Client: How does a nanobody grip a site where greasy side chains lie among glycine-rich loops, whose backbone needs polar partners? My target is a bacterial SRPBCC domain-containing protein.

Target sequence: MGNSSSTFEVRVTREFPVPVDSAYAAWTTPELLMQWWGPLGFTCPVANLDVRVGGVSLVAMRAPAQFGGGDMFNTWTYTLVDPPNRLEFEMRFTDANGEAISPADVGIPAGVPDTVPHVVTFASVGEGGSRLSVTEYGYTVEEARDGSQAGLDQCLDKLATLLGDGSTAAVDTRR

Starting nanobody: QVQLQESGGGLVQAGGSLRLSCAASGNISIDDDMGWYRQAPGKEREFVAAILISIITNYADSVKGRFTISRDNAKNTVYLQMNSLKPEDTAVYYCASGDLKYWGQGTQVTVSS

Folding the sequences together gives this model.
């Protein structure tokens, strides 16, 4: 018997070869966020950011043609902004105008809450590197949590490419 | 050897329903991105529905509200429930991996008026 009164958390931690300020900027600069937000194959055509306590950002991810196209909008309402180390915000599913919609009406499965609290932390590690941790709260079904974590992992893989492919930050062989 | 196999097609009257199945075998897992596509004679293959690893689903406008994609990871199978079928839904239906690298052989759906 599953634990029906509990919630499940997404927890993902990644390290990047860039300073904390650069990792933080990737979450708070529209031109940067637009390069990595969205799971594999998606693009991010809208990032209207208002990164301050009580501010509301509008973010969209666009499905590629093989997945039918179309834009999916979220608002992020910030509850804590502590540059360059911490962001807390509540994510909601919305239409293009930022008006709340039911997750079920846009193909988001049961167990994903209407409002998803996020905690994003950034810490210095090693010589010029950073550690990013993302925690999401409120999933009531384990499969919904697992899928949301997989989607976030895909987003963060794209972020790793963006931050790791910087010519001044990386000494890696490519391809 | 076939690694994606569709089944469940057939002849049905307009307004009827069918459920298509896509069974994966070998090294293919349906817990990644998967999609359904269809091709009518003389037309290009078109997107029908997708289910992603992130559990997001999406549908072509022409089938939204009538078709439902789902999966059963224990059976390594993706489904397409097709309701309120119309003659214009007549096509060969294919399942495919999200990268479009692996395709099934297709199953014919024919909707008579």
């Amino acid at each position: 018997m599953g634990n029906s009164s509990s919630t499940f958390e997404v927890r993902v931690t990644r390290e990047f070869p860039v300073p904390v300020d650069s990792a933080y900027a990737a979450w708070t600069t529209p031109e940067l966020l637009m390069q990595w937000w969205g799971p594999l194959g998606f693009t991010c055509p809208v990032a209207n950011l208002d990164v301050r306590v009580g501010g509301v950002s509008l973010v969209a991810m666009r499905a590629p043609a093989q997945f039918g196209g179309g834009d999916m909008f979220n608002t992020w309402t910030y509850t804590l902004v502590d540059p360059p180390n911490r962001l807390e915000f509540e994510m909601r599913f919305t239409d293009a105008n930022g008006e709340a919609i039911s997750p079920a009406d846009v193909g988001i499965p049961a167990g994903v809450p209407d409002t998803v609290p996020h905690v994003v932390t950034f810490a210095s590690v090693g010589e010029g590197g950073s550690r990013l941790s993302v925690t999401e709260y409120g999933y009531t079904v384990e499969e919904a949590r697992d899928g949301s974590q997989a989607g976030l992992d895909q987003c963060l893989d794209k972020l790793a490419t963006l931050l790791g492919d910087g010519s001044t930050a990386a000494v890696d062989t490519r391809r | 050897q076939v690694q994606l196999q569709e089944s469940g097609g057939g002849l049905v009257q307009a307004g009827g329903s069918l459920r298509l199945s896509c069974a994966a075998s070998g090294n293919i897992s349906i817990d990644d991105d998967m999609g359904w596509y269809r091709q009518a004679p003389g037309k290009e293959r078109e997107f029908v529905a997708a289910i992603l690893i992130s559990i997001i689903t999406n549908y072509a406008d022409s089938v939204k509200g009538r078709f439902t994609i789902s999966r059963d990871n224990a059976k390594n199978t993706v489904y397409l429930q097709m309701n309120s079928l119309k003659p214009e839904d007549t096509a060969v239906y294919y399942c495919a991996s999200g990268d479009l690298k692996y395709w099934g052989q297709g199953t014919q759906v024919t909707v008579s008026s």

Consultant: It needs both nonpolar packing and hydrogen bonds. At the start, binder D33, F47, A50 and L52 surround target F67, while binder Y37 and N58 hydrogen-bond to that loop's backbone. Numbering runs sequentially along each chain. All structures and binding effects here are computed, reflecting a prediction model's judgment of the interface rather than measurement. Each design swaps binder residues in the parent, the best design so far, and is compared with it.

Client: What do A50→P in CDR2 and G98→T in CDR3 do?

Consultant: The modelled interface deteriorates. Proline keeps alanine's contact with target F67, and threonine adds one. Proline may strain the backbone, but the contacts don't explain the loss.

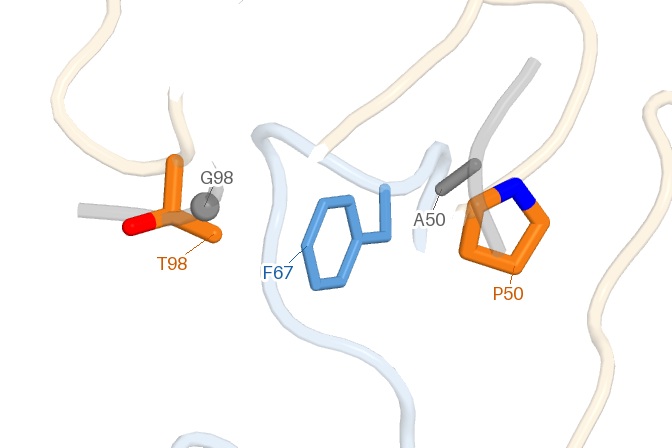
A50→P and G98→T beside target F67, with old side chains gray, new ones orange and target residues blue. Throughout, dashed lines are the polar contacts of just the one model drawn; the text counts only contacts that most of the models share.

Client: And I30→P and D33→N in CDR1, with G98→N?

Consultant: The modelled interface improves, making this the parent. Binder positions 30 and 98 still lack steady contacts, and 33 still lies against target F67. A neutral amide may suit that ring better than a carboxylate, though no swap is tested alone.

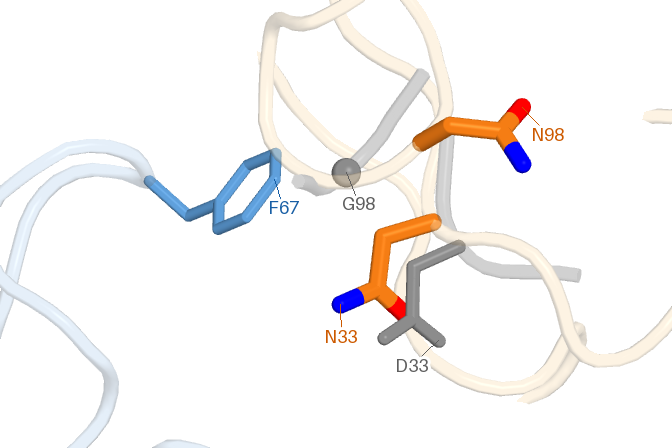
D33→N and G98→N near target F67.

Client: What about L52→I in CDR2 and L100→R in CDR3?

Consultant: That pair makes the modelled interface deteriorate. Isoleucine retains target F42 and F67, whereas arginine keeps target Q66 but loses F67, plausibly removing useful nonpolar cover.

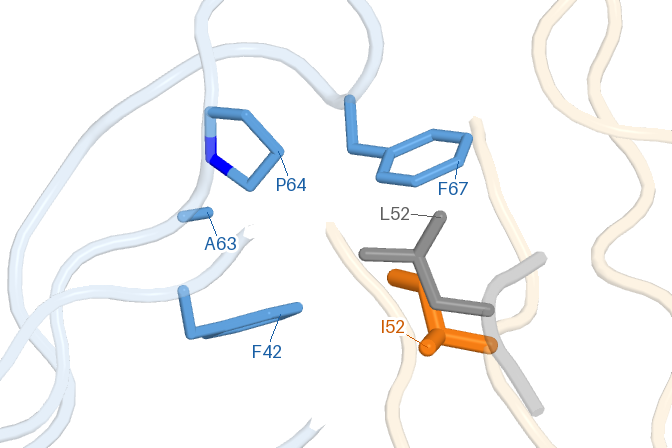
L52→I among target F42, A63, P64 and F67.

Client: A50→V and I56→V in CDR2, plus L100→E?

Consultant: The modelled interface deteriorates sharply. The old residues touch target F67, M72 and Q66, but this variant cannot be placed reliably, leaving no new contacts to interpret.

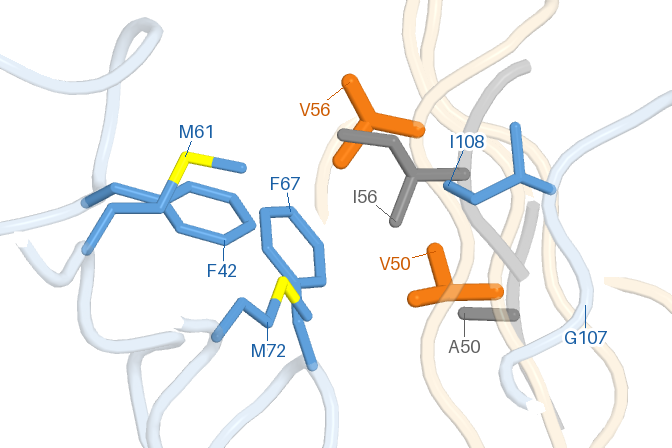
I56→V and A50→V with target F42, F67, M72 and I108.

Client: D31→L in CDR1, with D99→N and L100→A in CDR3?

Consultant: Here the modelled interface deteriorates. Binder L31 settles against target A150, but position 99 trades its hydrogen bond to target Q66 for contact with F67, which the shortened A100 hardly reaches. The losses may outweigh the new packing.

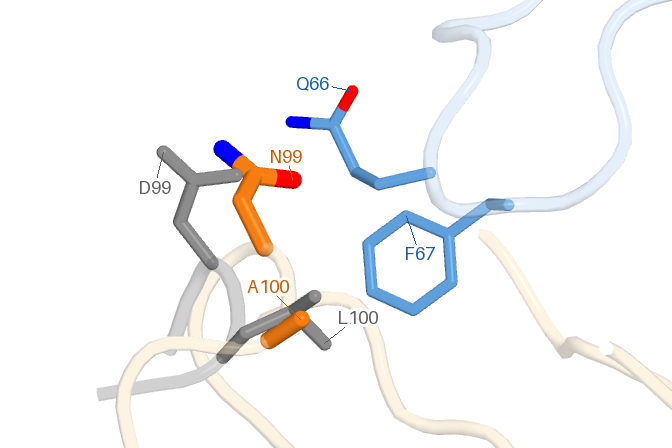
D99→N and L100→A beside target Q66 and F67.

Client: How do I55→N and I56→D in CDR2 fare?

Consultant: The modelled interface deteriorates greatly. Position 55 keeps target P109 and bonds to the backbone of E143, but leaves G147 and S148. Aspartate only grazes target M72, where isoleucine packed; a charge is probably costly on that greasy patch.

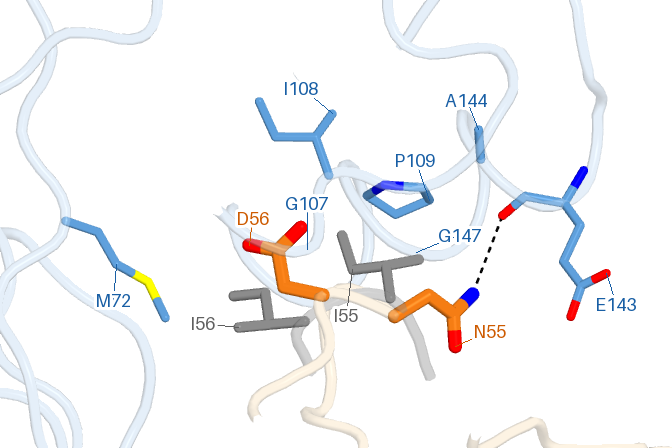
I55→N and I56→D near target M72, P109, E143 and G147.

Client: L52→F together with L100→W?

Consultant: With these, the modelled interface deteriorates. Phenylalanine adds target P64 to leucine's contacts, while tryptophan holds target Q66 and loses F67. Larger rings may fit poorly around this loop.

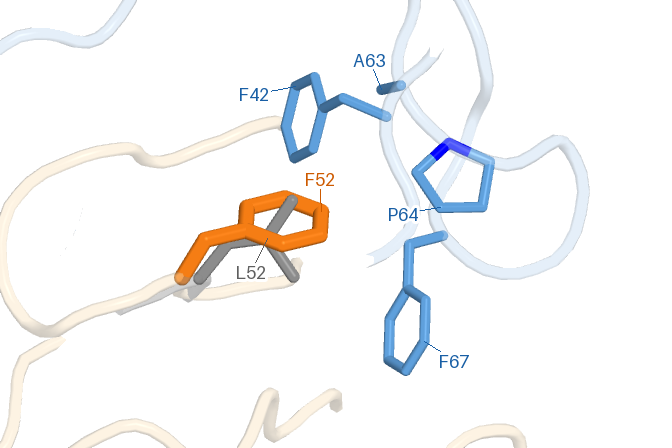
L52→F with target F42, A63, P64 and F67.

Client: T57→N and N58→Q in CDR2, with D99→N?

Consultant: The modelled interface is essentially unchanged, so the parent stays. Position 57 retains its backbone-to-backbone bond with target G107. The longer Q58 bonds to target backbone at G70 instead of F67 and G69, and position 99 loses its bond to target Q66. New packing on target A63 and F42 may compensate.

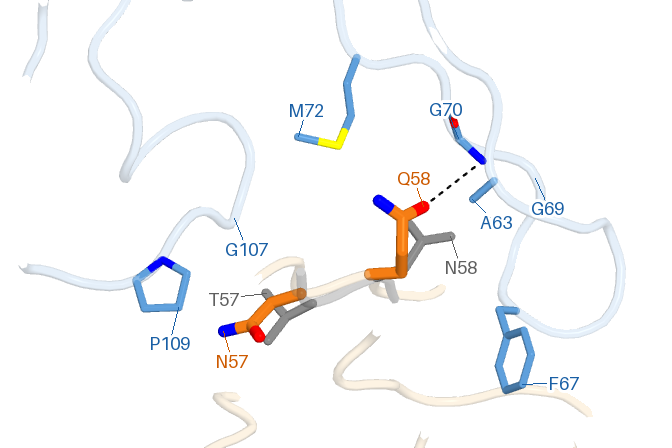
N58→Q and T57→N near target A63, F67, G69, G70 and G107.

Client: What of D31→A, with S54→F and I55→G in CDR2?

Consultant: The modelled interface improves, and this becomes the parent. Where serine had no steady partner, phenylalanine reaches target M72, F93, I108 and S148, a largely hydrophobic pocket. Glycine gives up isoleucine's packing, perhaps making room. The binder shifts: its T57 loses the bonds to target G107, its A31 rests on target A150 and Q154, and its D32 and N33 bond to target Q154 and the L40 backbone, respectively. Filling the pocket probably helps, but the swaps share the credit.

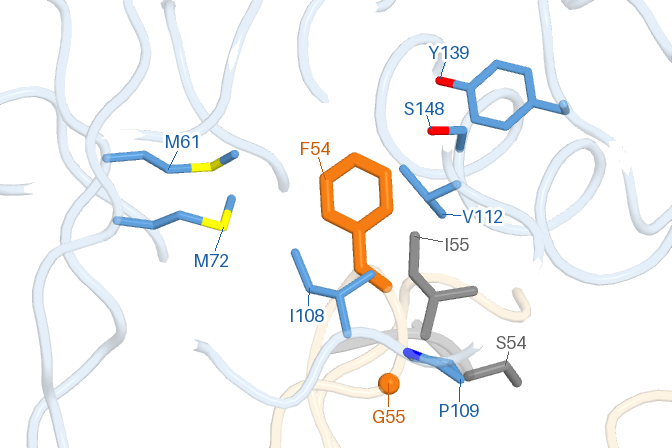
I55→G and S54→F among target M61, M72, I108, P109 and S148.

Client: G35→A in CDR1, with G55→S and L100→V?

Consultant: The modelled interface deteriorates severely. Alanine and serine press on target F67 and P109, which the glycines only brushed, and valine keeps leucine's partners. However, binder P30 and A31 leave the target helix carrying A150, suggesting that even small additions can displace the binder.

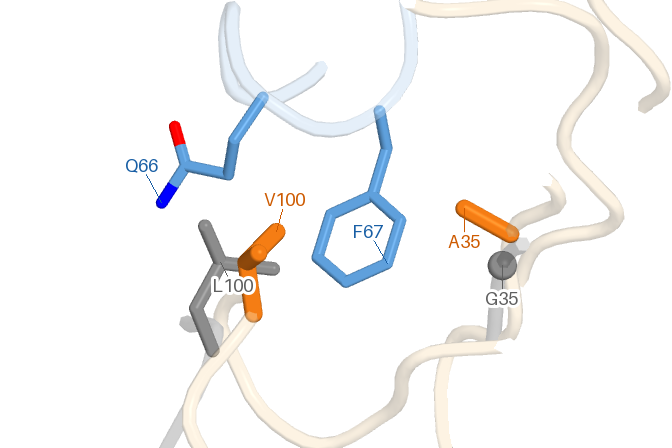
L100→V and G35→A beside target Q66 and F67.

Client: S29→N in CDR1, with L52→Y and L100→Q?

Consultant: There is a large deterioration in the modelled interface. Position 29 stays peripheral, while tyrosine and glutamine add backbone hydrogen bonds at target F67 and Q66. Meanwhile CDR1 loses its packing on target A150 and its bond to Q154, apparently a poor exchange.

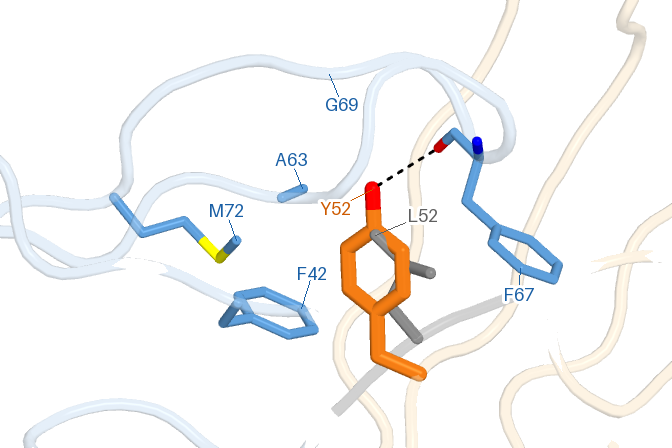
L52→Y among target F42, A63, F67, G69 and M72.

Client: And G35→W with I56→V?

Consultant: The modelled interface deteriorates steeply, with no trustworthy placement of the binder. In the parent, G35 skims target F67, and I56 sits against target M72 and I108. Tryptophan may crowd the first spot and valine underfill the second, but that is conjecture.

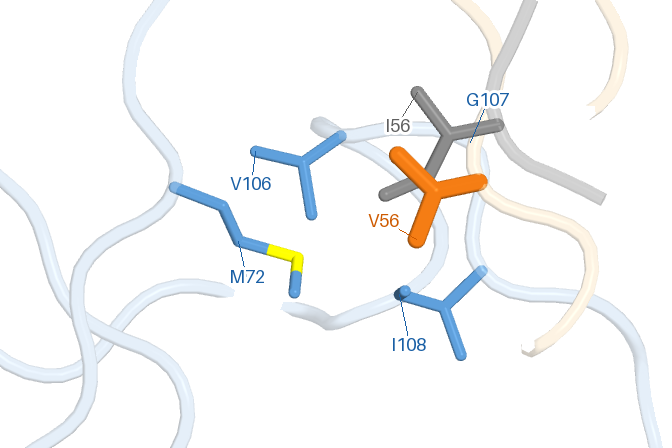
I56→V near target M72, V106, G107 and I108.

Client: S29→G and D32→G in CDR1, plus N98→I?

Consultant: The modelled interface deteriorates markedly. Isoleucine gains packing on target F67, but neither glycine holds a contact, and the hydrogen bonds to target Q154 and L40 disappear. A floppier CDR1 could be responsible.

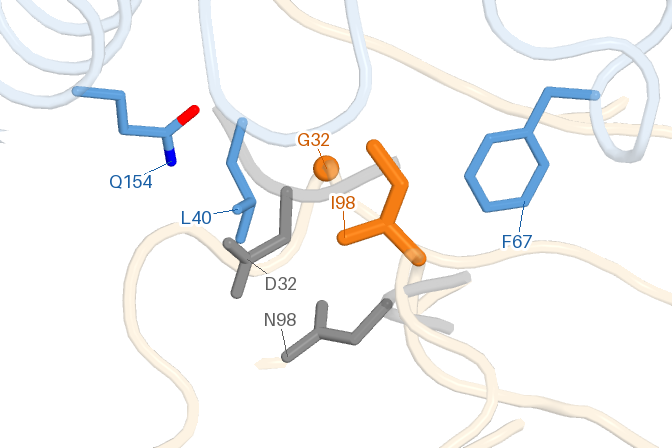
N98→I and D32→G with target L40, F67 and Q154.

Client: S29→T, P30→N and L52→F?

Consultant: These make the modelled interface deteriorate. Phenylalanine adds target A63, but binder positions 29 to 32 let go of target A150 and Q154. Proline's rigidity may be missed, or the larger ring may shift the binder.

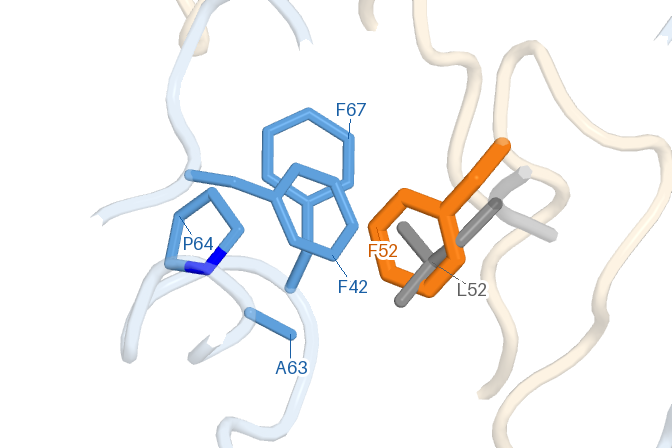
L52→F beside target F42, A63, P64 and F67.

Client: What happens with F54→W and L100→I?

Consultant: The modelled interface improves, and both swaps carry forward. Tryptophan keeps target M72, F93 and I108, adds M61 and hydrogen-bonds to S148. An indole, broad and nonpolar with one hydrogen-bond donor, seems suited to this pocket. Isoleucine retains target Q66 and F67 and may also contribute.

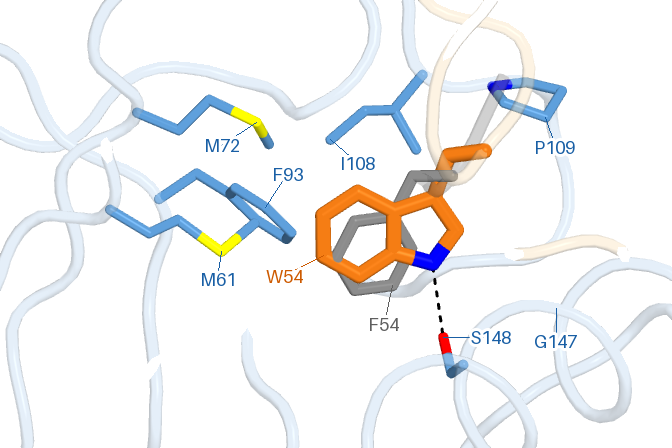
F54→W among target M61, M72, F93, I108 and S148.

Client: A31→V, with A96→P and I100→L in CDR3?

Consultant: The modelled interface deteriorates. Valine adds target G147 and G151, leucine keeps isoleucine's partners, and proline loses a glancing contact with target F67. Binder N33 and N98 both lose target L40, which may matter more than the added packing.

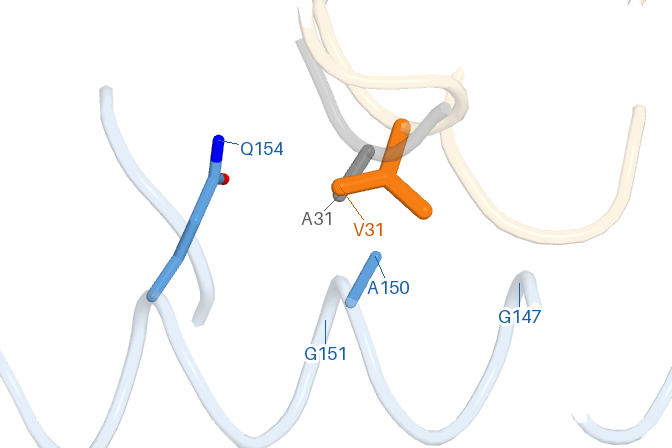
A31→V against target G147, A150, G151 and Q154.

Client: Which design is best overall?

Consultant: The one that introduces F54→W and L100→I. Its modelled interface is confidently predicted and greatly improved over the start, from which it differs by I30→P, D31→A, D33→N, S54→W, I55→G, G98→N and L100→I.

Final sequence: QVQLQESGGGLVQAGGSLRLSCAASGNISPADNMGWYRQAPGKEREFVAAILIWGITNYADSVKGRFTISRDNAKNTVYLQMNSLKPEDTAVYYCASNDIKYWGQGTQVTVSS

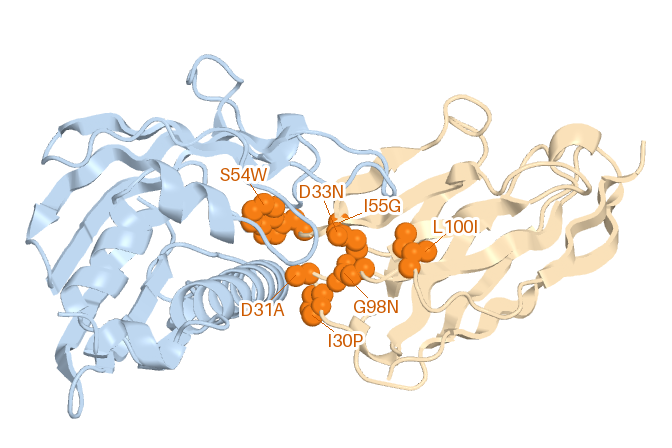
The whole final complex, target pale blue and binder pale orange, with side chains that differ from the start as orange spheres.

Client: So what does this target want from a binder?

Consultant: The predictions favor holding three regions together. Around target F67, they favor nonpolar binder residues F47, A50, L52 and I100, with Y37 and N58 bonding to the loop's backbone. At the target's M72 pocket, they favor a large aromatic at binder position 54, flanked by tiny G55 and hydrophobic I56. Along the target helix, they favor compact binder P30 and A31, with polar D32 bonding to target Q154 and, nearby, N33 to the target L40 backbone.

They disfavor designs that replace binder L52, shorten or charge I56, enlarge G35 or make position 100 polar, although each warning comes from combined swaps. Above all, they argue against gaining a local contact at the expense of CDR1's hold on the target.